Student: The target is a thioredoxin domain-containing protein from Hyphomicrobiales.

Target sequence: MTFAVLTRRGAIAGIAAALTASTTLAQAEDPPAVTLDKLLEATDVPDLWIGDPTAKVTIVEYASLTCTHCARFHEDVWPELRKRYVDTGKIRFVLREFPLDPLSLAAFMLARAAGADRREAYVDAFFRKQSEWAFNGRPLDTMPALTAQLGMKREEFDAVLKNEALLTSISQVRVRAQSQFGVNSTPTFFVGTERLVGARPIANFEAAIAAQG

Starting nanobody sequence: QVQLQESGGGLEQAGDSLRLSCAASGLTSDFNPMGWFRQAPGKEREFVAYIIIILDVTYYTNSVKGRFTISRDNAKNTVYLQMNSLKPEDTAVYYCARGKDFLGNRGNYDFYYWGQGTQVTVSS

A model of the two together, with the target as the first chain:
């Protein structure tokens, strides 16, 4: 009689309560349809594309700077992908913010505040030195030490973290990705409109690029 | 299970100071914000202040900025609201809350964990 009600109680302790409704089997709904126009629509948080603006194929990455799989992609795949496809004009690439925690949110704020011409260097440093700042429990010591190596004074560091408008803007990048594009993990890539989830070998990107033409 | 316990409410005169405390117990993370909300009779609950503990970064609603200070204990399990220069408009039940997600600002977040509230009354 009330089995449907029981399936809403925590931990689904009543897993066996799923009767003919079998609504639990409907959890495998397809992600939202993604169109290139919607994916590339301008927002108040500008995309900082890498590569030739006339390149016909786009890659959008949603990443967190504290995500170990994102750092692995950055270390193992991105240098070759950039050299062979971005620098040759075959694709253009953008990393969009999908912070999984406040440390990644802060790191993205710092990268944006450094300016468009320095954001890539900040992102690179945060990924390459991820173990030094993201996992040691002392981010208020280690993050400003890293950004100081990139030329950011401590006063600027402190002011950036208090910038509520910037925090809100970057948070909305994640919210939009979740609600409009069904992004729920990092890294998630769109090669054109083709979704690739997780840190994938370069061959997967090559296949997806070829499929776009 | 996170449990939040407020204390320190009471009756004060306009211009006085009062310090509220919020003790947290259970599974907690320094990543999620803790904050103070208040609700006057017949009004919606409104944001007062919050702190992102791991970053020691604080935010305030405009009406309390410069008068109220949110802070944390060195042990990181207690959050305080120091309320100076109290006004009759500060009269409300004050709630401690902890967010389920770091996504946030002063907006309407899904704060999952709430204390029972403590009454602050400011007489003119």
């Amino acid at each position: 009689m009330t089995f449907a009600v029981l399936t809403r109680r925590g931990a689904i302790a009543g897993i066996a309560a799923a009767l003919t409704a079998s609504t639990t089997l409907a959890q495998a709904e397809d992600p939202p349809a993604v169109t290139l126009d919607k994916l590339l629509e301008a927002t108040d948080v500008p995309d900082l594309w890498i590569g030739d603006p006339t390149a016909k194929v786009t890659i959008v990455e949603y990443a967190s700077l504290t995500c170990t799989h994102c750092a692995r992609f950055h270390e193992d795949v991105w240098p070759e992908l950039r050299k062979r496809y971005v620098d040759t004009g075959k694709i253009r690439f953008v990393l969009r913010e999908f912070p999984l925690d406040p440390l990644s949110l802060a790191a993205f704020m710092l990268a944006r505040a450094a300016g468009a011409d320095r954001r890539e260097a900040y992102v690179d440093a945060f990924f390459r030195k991820q173990s030094e700042w993201a996992f040691n429990g002392r981010p208020l010591d280690t993050m400003p030490a890293l950004t100081a190596q990139l030329g950011m004074k401590r006063e600027e560091f402190d002011a950036v973290l208090k910038n509520e408008a910037l925090l809100t803007s970057i948070s909305q990048v994640r919210v939009r990705a979740q609600s409009q594009f069904g992004v729920n993990s990092t890294p998630t890539f769109f090669v054109g409109t083709e979704r690739l989830v997780g840190a994938r070998p370069i061959a997967n990107f090559e296949a997806a690029i070829a499929a776009q033409g | 299970q996170v449990q939040l316990q407020e204390s320190g409410g009471g009756l004060e005169q306009a211009g006085d100071s009062l310090r509220l405390s919020c003790a947290a117990s259970g599974l907690t993370s320094d990543f999620n914000p803790m904050g103070w909300f208040r609700q006057a009779p017949g009004k919606e609950r409104e944001f007062v202040a919050y702190i992102i503990i791991i970053l020691d970064v604080t935010y305030y609603t405009n009406s309390v900025k410069g008068r109220f200070t949110i802070s944390r204990d060195n042990a990181k399990n207690t959050v305080y609201l120091q309320m100076n220069s109290l006004k009759p408009e500060d009269t409300a039940v004050y709630y401690c809350a902890r967010g389920k997600d770091f996504l946030g600002n002063r907006g309407n977040y899904d704060f999952y964990y709430w204390g029972q509230g403590t009454q602050v009354t400011v007489s003119s």

Tutor: All the structures here, and all the verdicts on binding, come from computation rather than measurement.

Student: Say we engineer N to D at position 108 into the binder, numbering straight along the chain. Gain, loss, or no real change in binding?

Tutor: A predicted loss. The binder's N108, in CDR3, has no stable contact with the target. With aspartate, the nanobody docks differently and D108 rests against the target's T7. The added negative charge may favor another arrangement, but that contact does not explain why it fares worse. The starting sequence remains the working design.

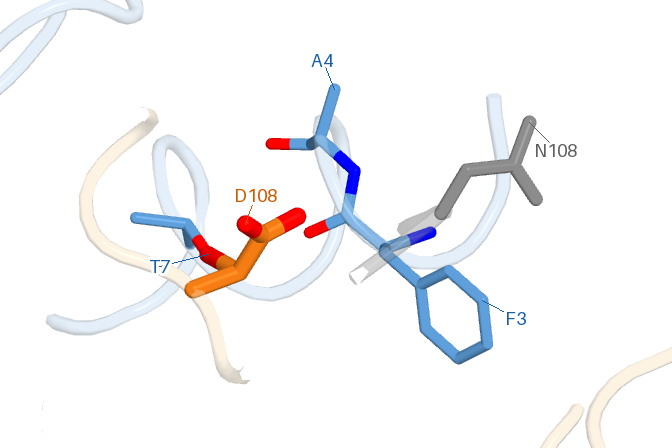
N to D at position 108 near the target's F3, A4 and T7, with the old binder overlaid on the new pose, the old side chain gray, the new one orange and target residues blue. The close-ups each come from a single predicted structure, whose polar contacts are dashed; only those that persist from model to model count as bonds in the text.

Student: What does G to A at position 99 do to complex formation?

Tutor: Complex formation is predicted to be strongly disfavored. The binder's G99, at the base of CDR3, makes no lasting target contact, yet with alanine the model cannot place the nanobody reliably. Contacts offer no explanation. Perhaps the loop needs a backbone shape that glycine allows, or lacks room for a methyl group.

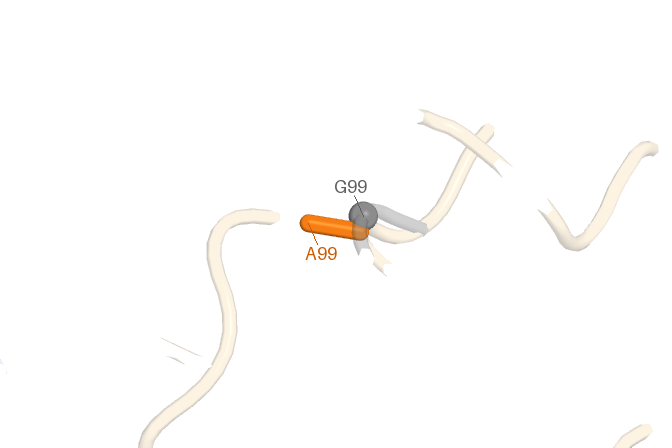
G to A at position 99, overlaid on the earlier pose, with no target residue near enough to draw.

Student: In which direction does N to G at position 105 push binding?

Tutor: Sharply upward, by prediction. Neither residue at this CDR3 position holds a contact with the target, but the pose shifts. The binder's Y50 now hydrogen-bonds to and lies against the target's E164, and the binder's Y59 reaches the target's K162. Meanwhile the binder's I52, I54 and L55 give up contacts with the target's P102, P139 and L103, respectively. Glycine may let the loop relax so that the nanobody seats better. This becomes the working design.

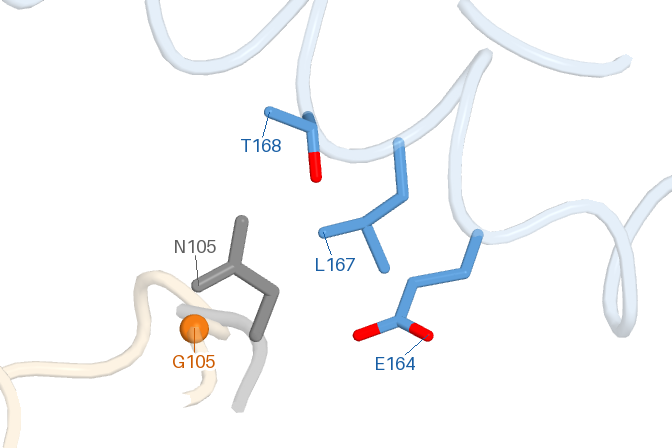
N to G at position 105, with the target's E164, L167 and T168.

Student: With G105 in place, say we make N to D at position 108. Gain, loss, or no real change?

Tutor: No real change is predicted. Neither side chain engages the target here, so the charge seems to matter little. The same substitution was harmful in the starting sequence, which shows that an effect can depend on its background. The working design keeps N108.

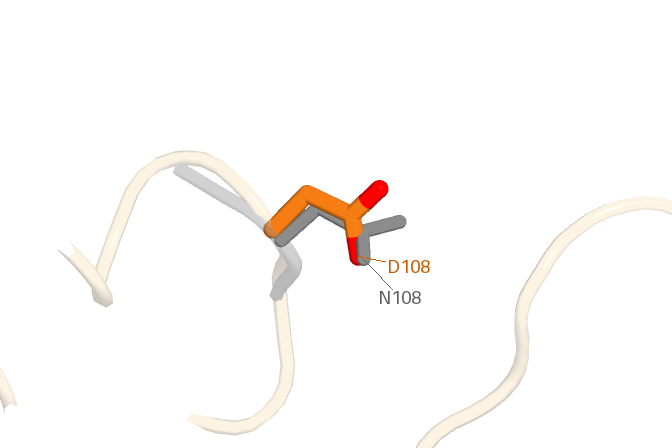
N to D at position 108, with no target residue within drawing range.

Student: Predict the effect of I to F at position 52 on complex formation.

Tutor: It is predicted to be heavily disfavored. The binder's I52, in CDR2, only grazes the target's P102 and L167. Phenylalanine does settle against L167, and the binder's V57 picks up the target's K162. However, the binder's F31, I54 and L55 lose the target's D101, L103 and P102, respectively. The larger ring probably wedges its neighbors away from that patch, so filling one gap costs contacts nearby.

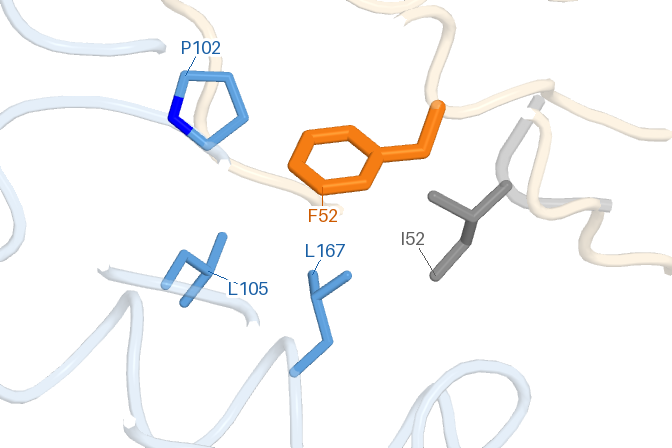
I to F at position 52, with the target's P102, L105 and L167.

Student: Which way does V to Y at position 57 move binding?

Tutor: Steeply downward in the prediction. The binder's V57, in CDR2, sits against the target's L161, a compact nonpolar pairing. With tyrosine, no dependable pose emerges, so there are no new contacts to read. A long aromatic side chain may simply not fit beside this helix.

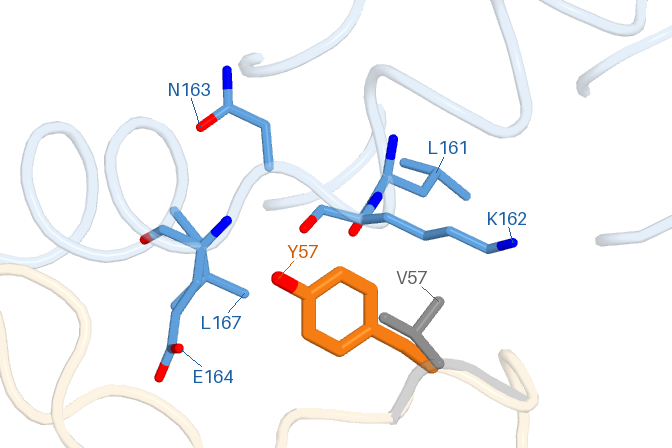
V to Y at position 57, overlaid on the earlier pose, with the target's L161, K162, N163, E164 and L167.

Student: Suppose we put in I to T at position 54. Gain, loss, or no real change?

Tutor: A large predicted loss. The binder's I54, in CDR2, covers the target's P102 and L103, both nonpolar. The threonine variant has no convincing docked structure. Threonine keeps the branching of isoleucine but is shorter and carries a hydroxyl, so it likely buries less of this greasy surface and offers a polar group that is hard to satisfy there.

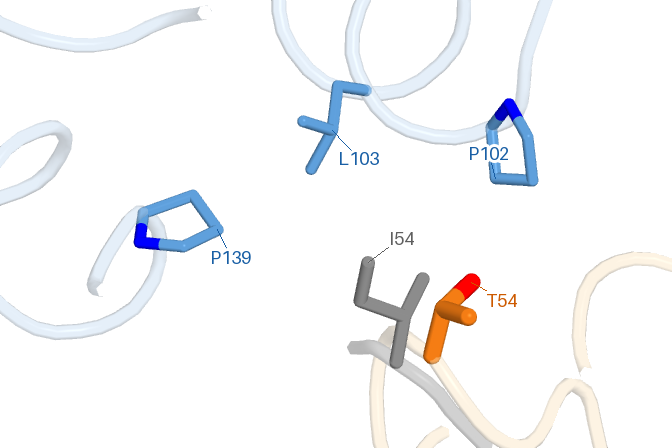
I to T at position 54, with the target's P102, L103 and P139.

Student: How does complex formation respond to G to R at position 104?

Tutor: The prediction is that it is strongly disfavored. The binder's G104, in CDR3, just brushes the target's L167. Arginine only skims the target's S171 and Q172, and the binder's Y50 no longer lies against the target's E164. My inference is that a long, charged side chain finds no good partner here and disturbs the fit. The positive charge of the target's nearby R174 may also be unwelcoming.

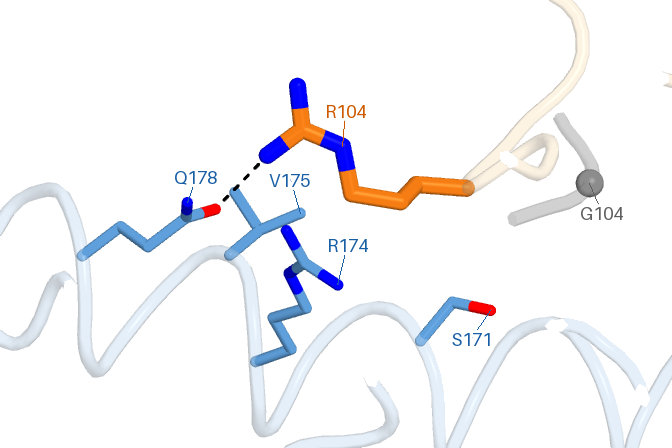
G to R at position 104, with the old binder overlaid on the new pose and the target's S171, R174, V175 and Q178.

Student: In which direction does Y to S at position 59 push binding?

Tutor: Far downward, as modelled. The binder's Y59, in CDR2, hydrogen-bonds to the backbone of the target's L161 and spreads across its K162, E164 and L167. Serine makes a hydrogen bond to E164 but keeps none of that packing. The binder's Y50, I54 and F102 also lose packing against the target's E164, L103 and R174, respectively. A hydroxyl alone apparently cannot replace the ring's reach and broad surface.

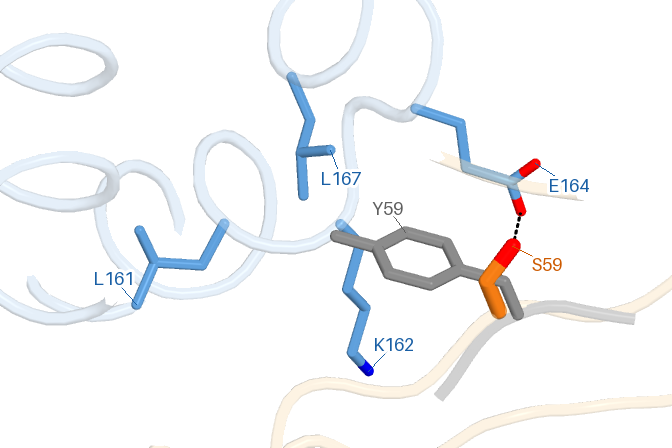
Y to S at position 59, with the target's L161, K162, E164 and L167.

Student: Say we engineer F to N at position 102. Gain, loss, or no real change?

Tutor: A major loss is predicted. The binder's F102, in CDR3, nestles against the target's stretch of P99, L100, D101 and P102, and against its R174. With asparagine, the model finds no trustworthy way to dock. The ring looks like an anchor, suited to proline rings and the flank of an arginine, and a small polar amide probably cannot fill that space.

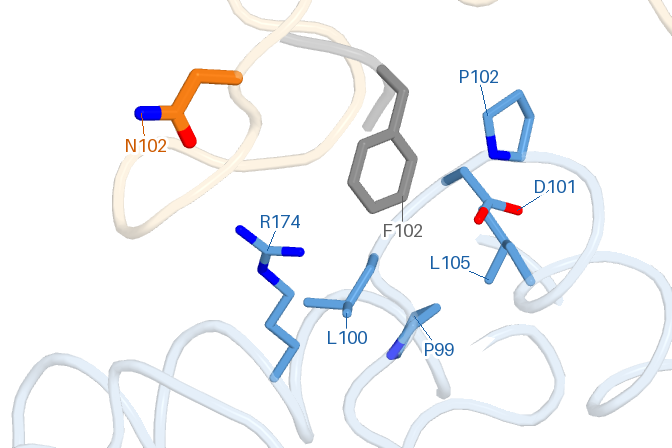
F to N at position 102, overlaid on the earlier pose, with the target's P99, L100, D101, P102, L105 and R174.

Student: What is the forecast for complex formation with L to V at position 55?

Tutor: It is expected to be severely disfavored. The binder's L55, in CDR2, touches the target's P102 and A106. Valine is also nonpolar, yet the variant's placement becomes uncertain. It is shorter and branches closer to the backbone, so it may fall short of A106 or strain the loop. Hydrophobicity alone does not seem to be enough.

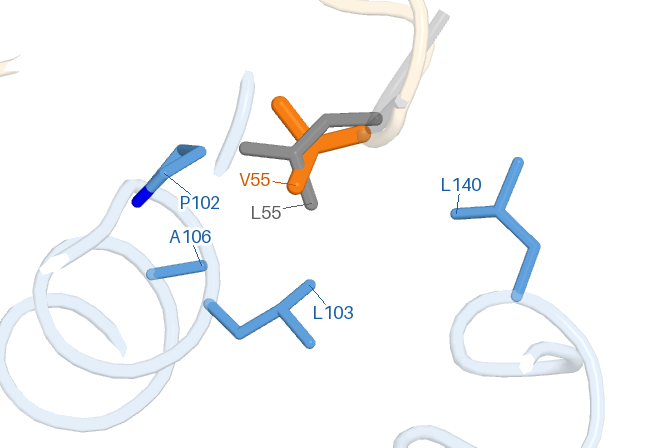
L to V at position 55, overlaid on the earlier pose, with the target's P102, L103, A106 and L140.

Student: Where does Y to H at position 50 send binding?

Tutor: Well downward, according to the model. The binder's Y50, at the start of CDR2, both hydrogen-bonds to and rests on the target's E164. Histidine holds no contact with the target, and the binder's I52 regaining the target's P102 does not compensate. Histidine can donate a hydrogen bond, but it is presumably too short to reach this glutamate.

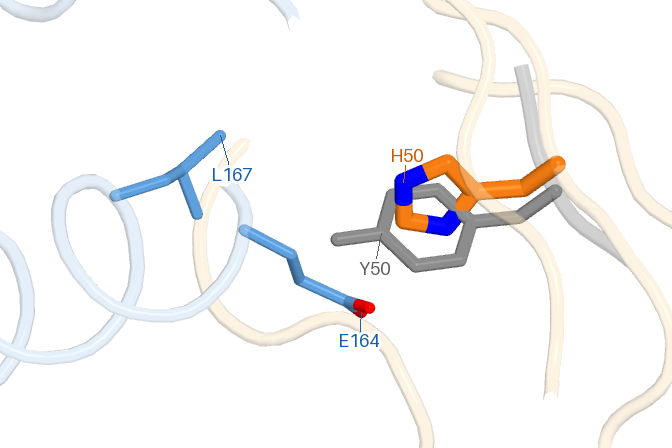
Y to H at position 50, with the target's E164 and L167.

Student: Say we introduce T to A at position 58. Gain, loss, or no real change?

Tutor: A predicted gain. This CDR2 position has no persistent target contact with either residue. Nearby, the binder's I52 comes to rest on the target's P102, and the binder's V57 trades the target's L161 for K162. The smaller residue may let the strand settle a little differently, though these changes do not clearly explain the benefit. The working design now carries A58 along with G105.

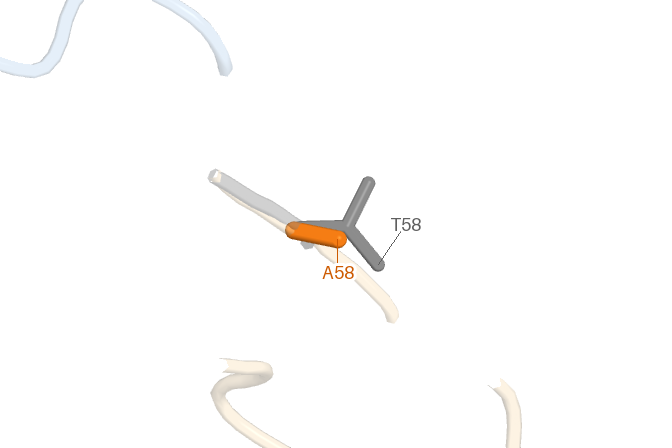
T to A at position 58, with no target residue close enough to show.

Student: On that background, how does N to D at position 108 affect complex formation?

Tutor: It is predicted to leave complex formation essentially unaffected. Again, neither asparagine nor aspartate keeps a contact with the target, so the charge has no evident partner there. N108 stays.

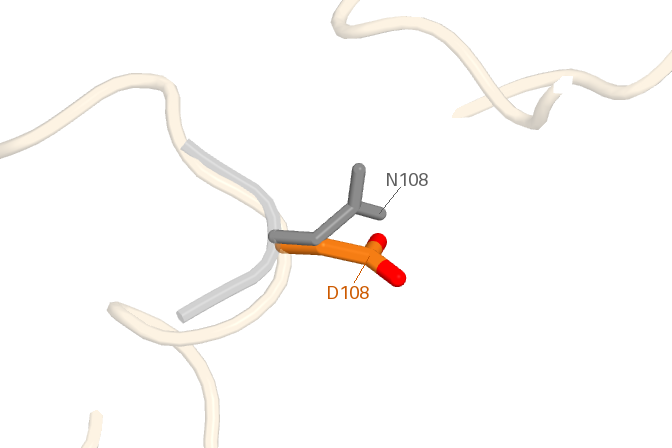
N to D at position 108, with no target residue near enough to appear.

Student: In which direction does Y to G at position 50 push binding?

Tutor: Strongly downward, by prediction. Glycine removes the binder's hydrogen bond and packing between position 50 and the target's E164. The binder's V57 returns to the target's L161, and both it and the binder's Y59 lose the target's K162. Salt bridges appear from the binder's K65 to the target's E164 and from the binder's D101 to the target's R174, but they do not rescue the design. Together with the histidine result, this suggests that tyrosine's length and hydroxyl are hard to replace.

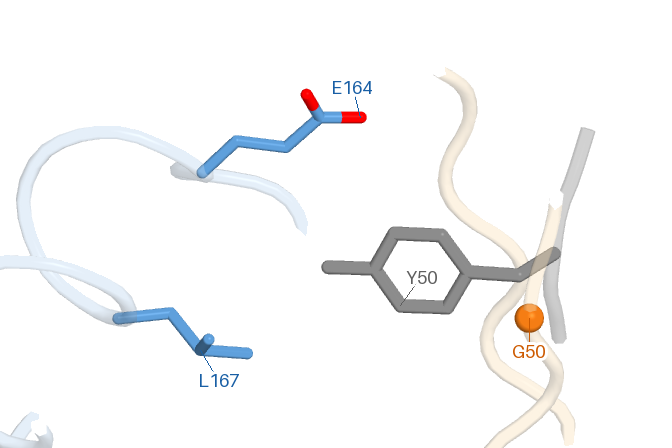
Y to G at position 50, with the target's E164 and L167.

Student: Which design is best overall?

Tutor: The one with N to G at position 105 and T to A at position 58. It is predicted to bind far better than the start, and its interface is modelled with confidence.

Final sequence: QVQLQESGGGLEQAGDSLRLSCAASGLTSDFNPMGWFRQAPGKEREFVAYIIIILDVAYYTNSVKGRFTISRDNAKNTVYLQMNSLKPEDTAVYYCARGKDFLGGRGNYDFYYWGQGTQVTVSS

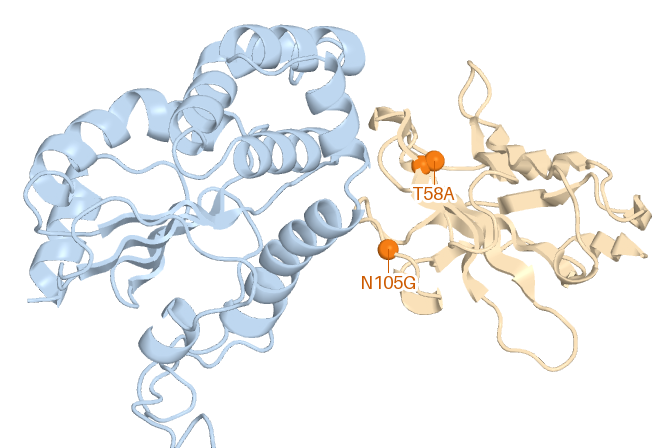
The whole final complex, with the target pale blue, the binder pale orange and the side chains that differ from the start as orange spheres.

Student: What does this target want from a binder?

Tutor: The predictions favor closely fitted nonpolar side chains around the target's P102: phenylalanine at binder position 102, isoleucine at 52 and 54, and leucine at 55. Along the target's L161 to L167, they favor tyrosines at binder positions 50 and 59, which combine packing with hydrogen bonds, and a compact valine at 57. The binder's F31 also meets the target's D101 and P102, its L103 lies on the target's S171 and R174, and its R106 forms a salt bridge with the target's E164, though none of these is varied in a trial.

Small residues are favored around those contacts: glycine at binder positions 99, 104 and 105, and alanine at 58. Both improvements come from trimming side chains that have no steady hold on the target. The predictions argue against adding bulk at 52, 57, 99 or 104, against smaller polar residues at 54 or 102, and against shortening the side chains at 50, 55 or 59.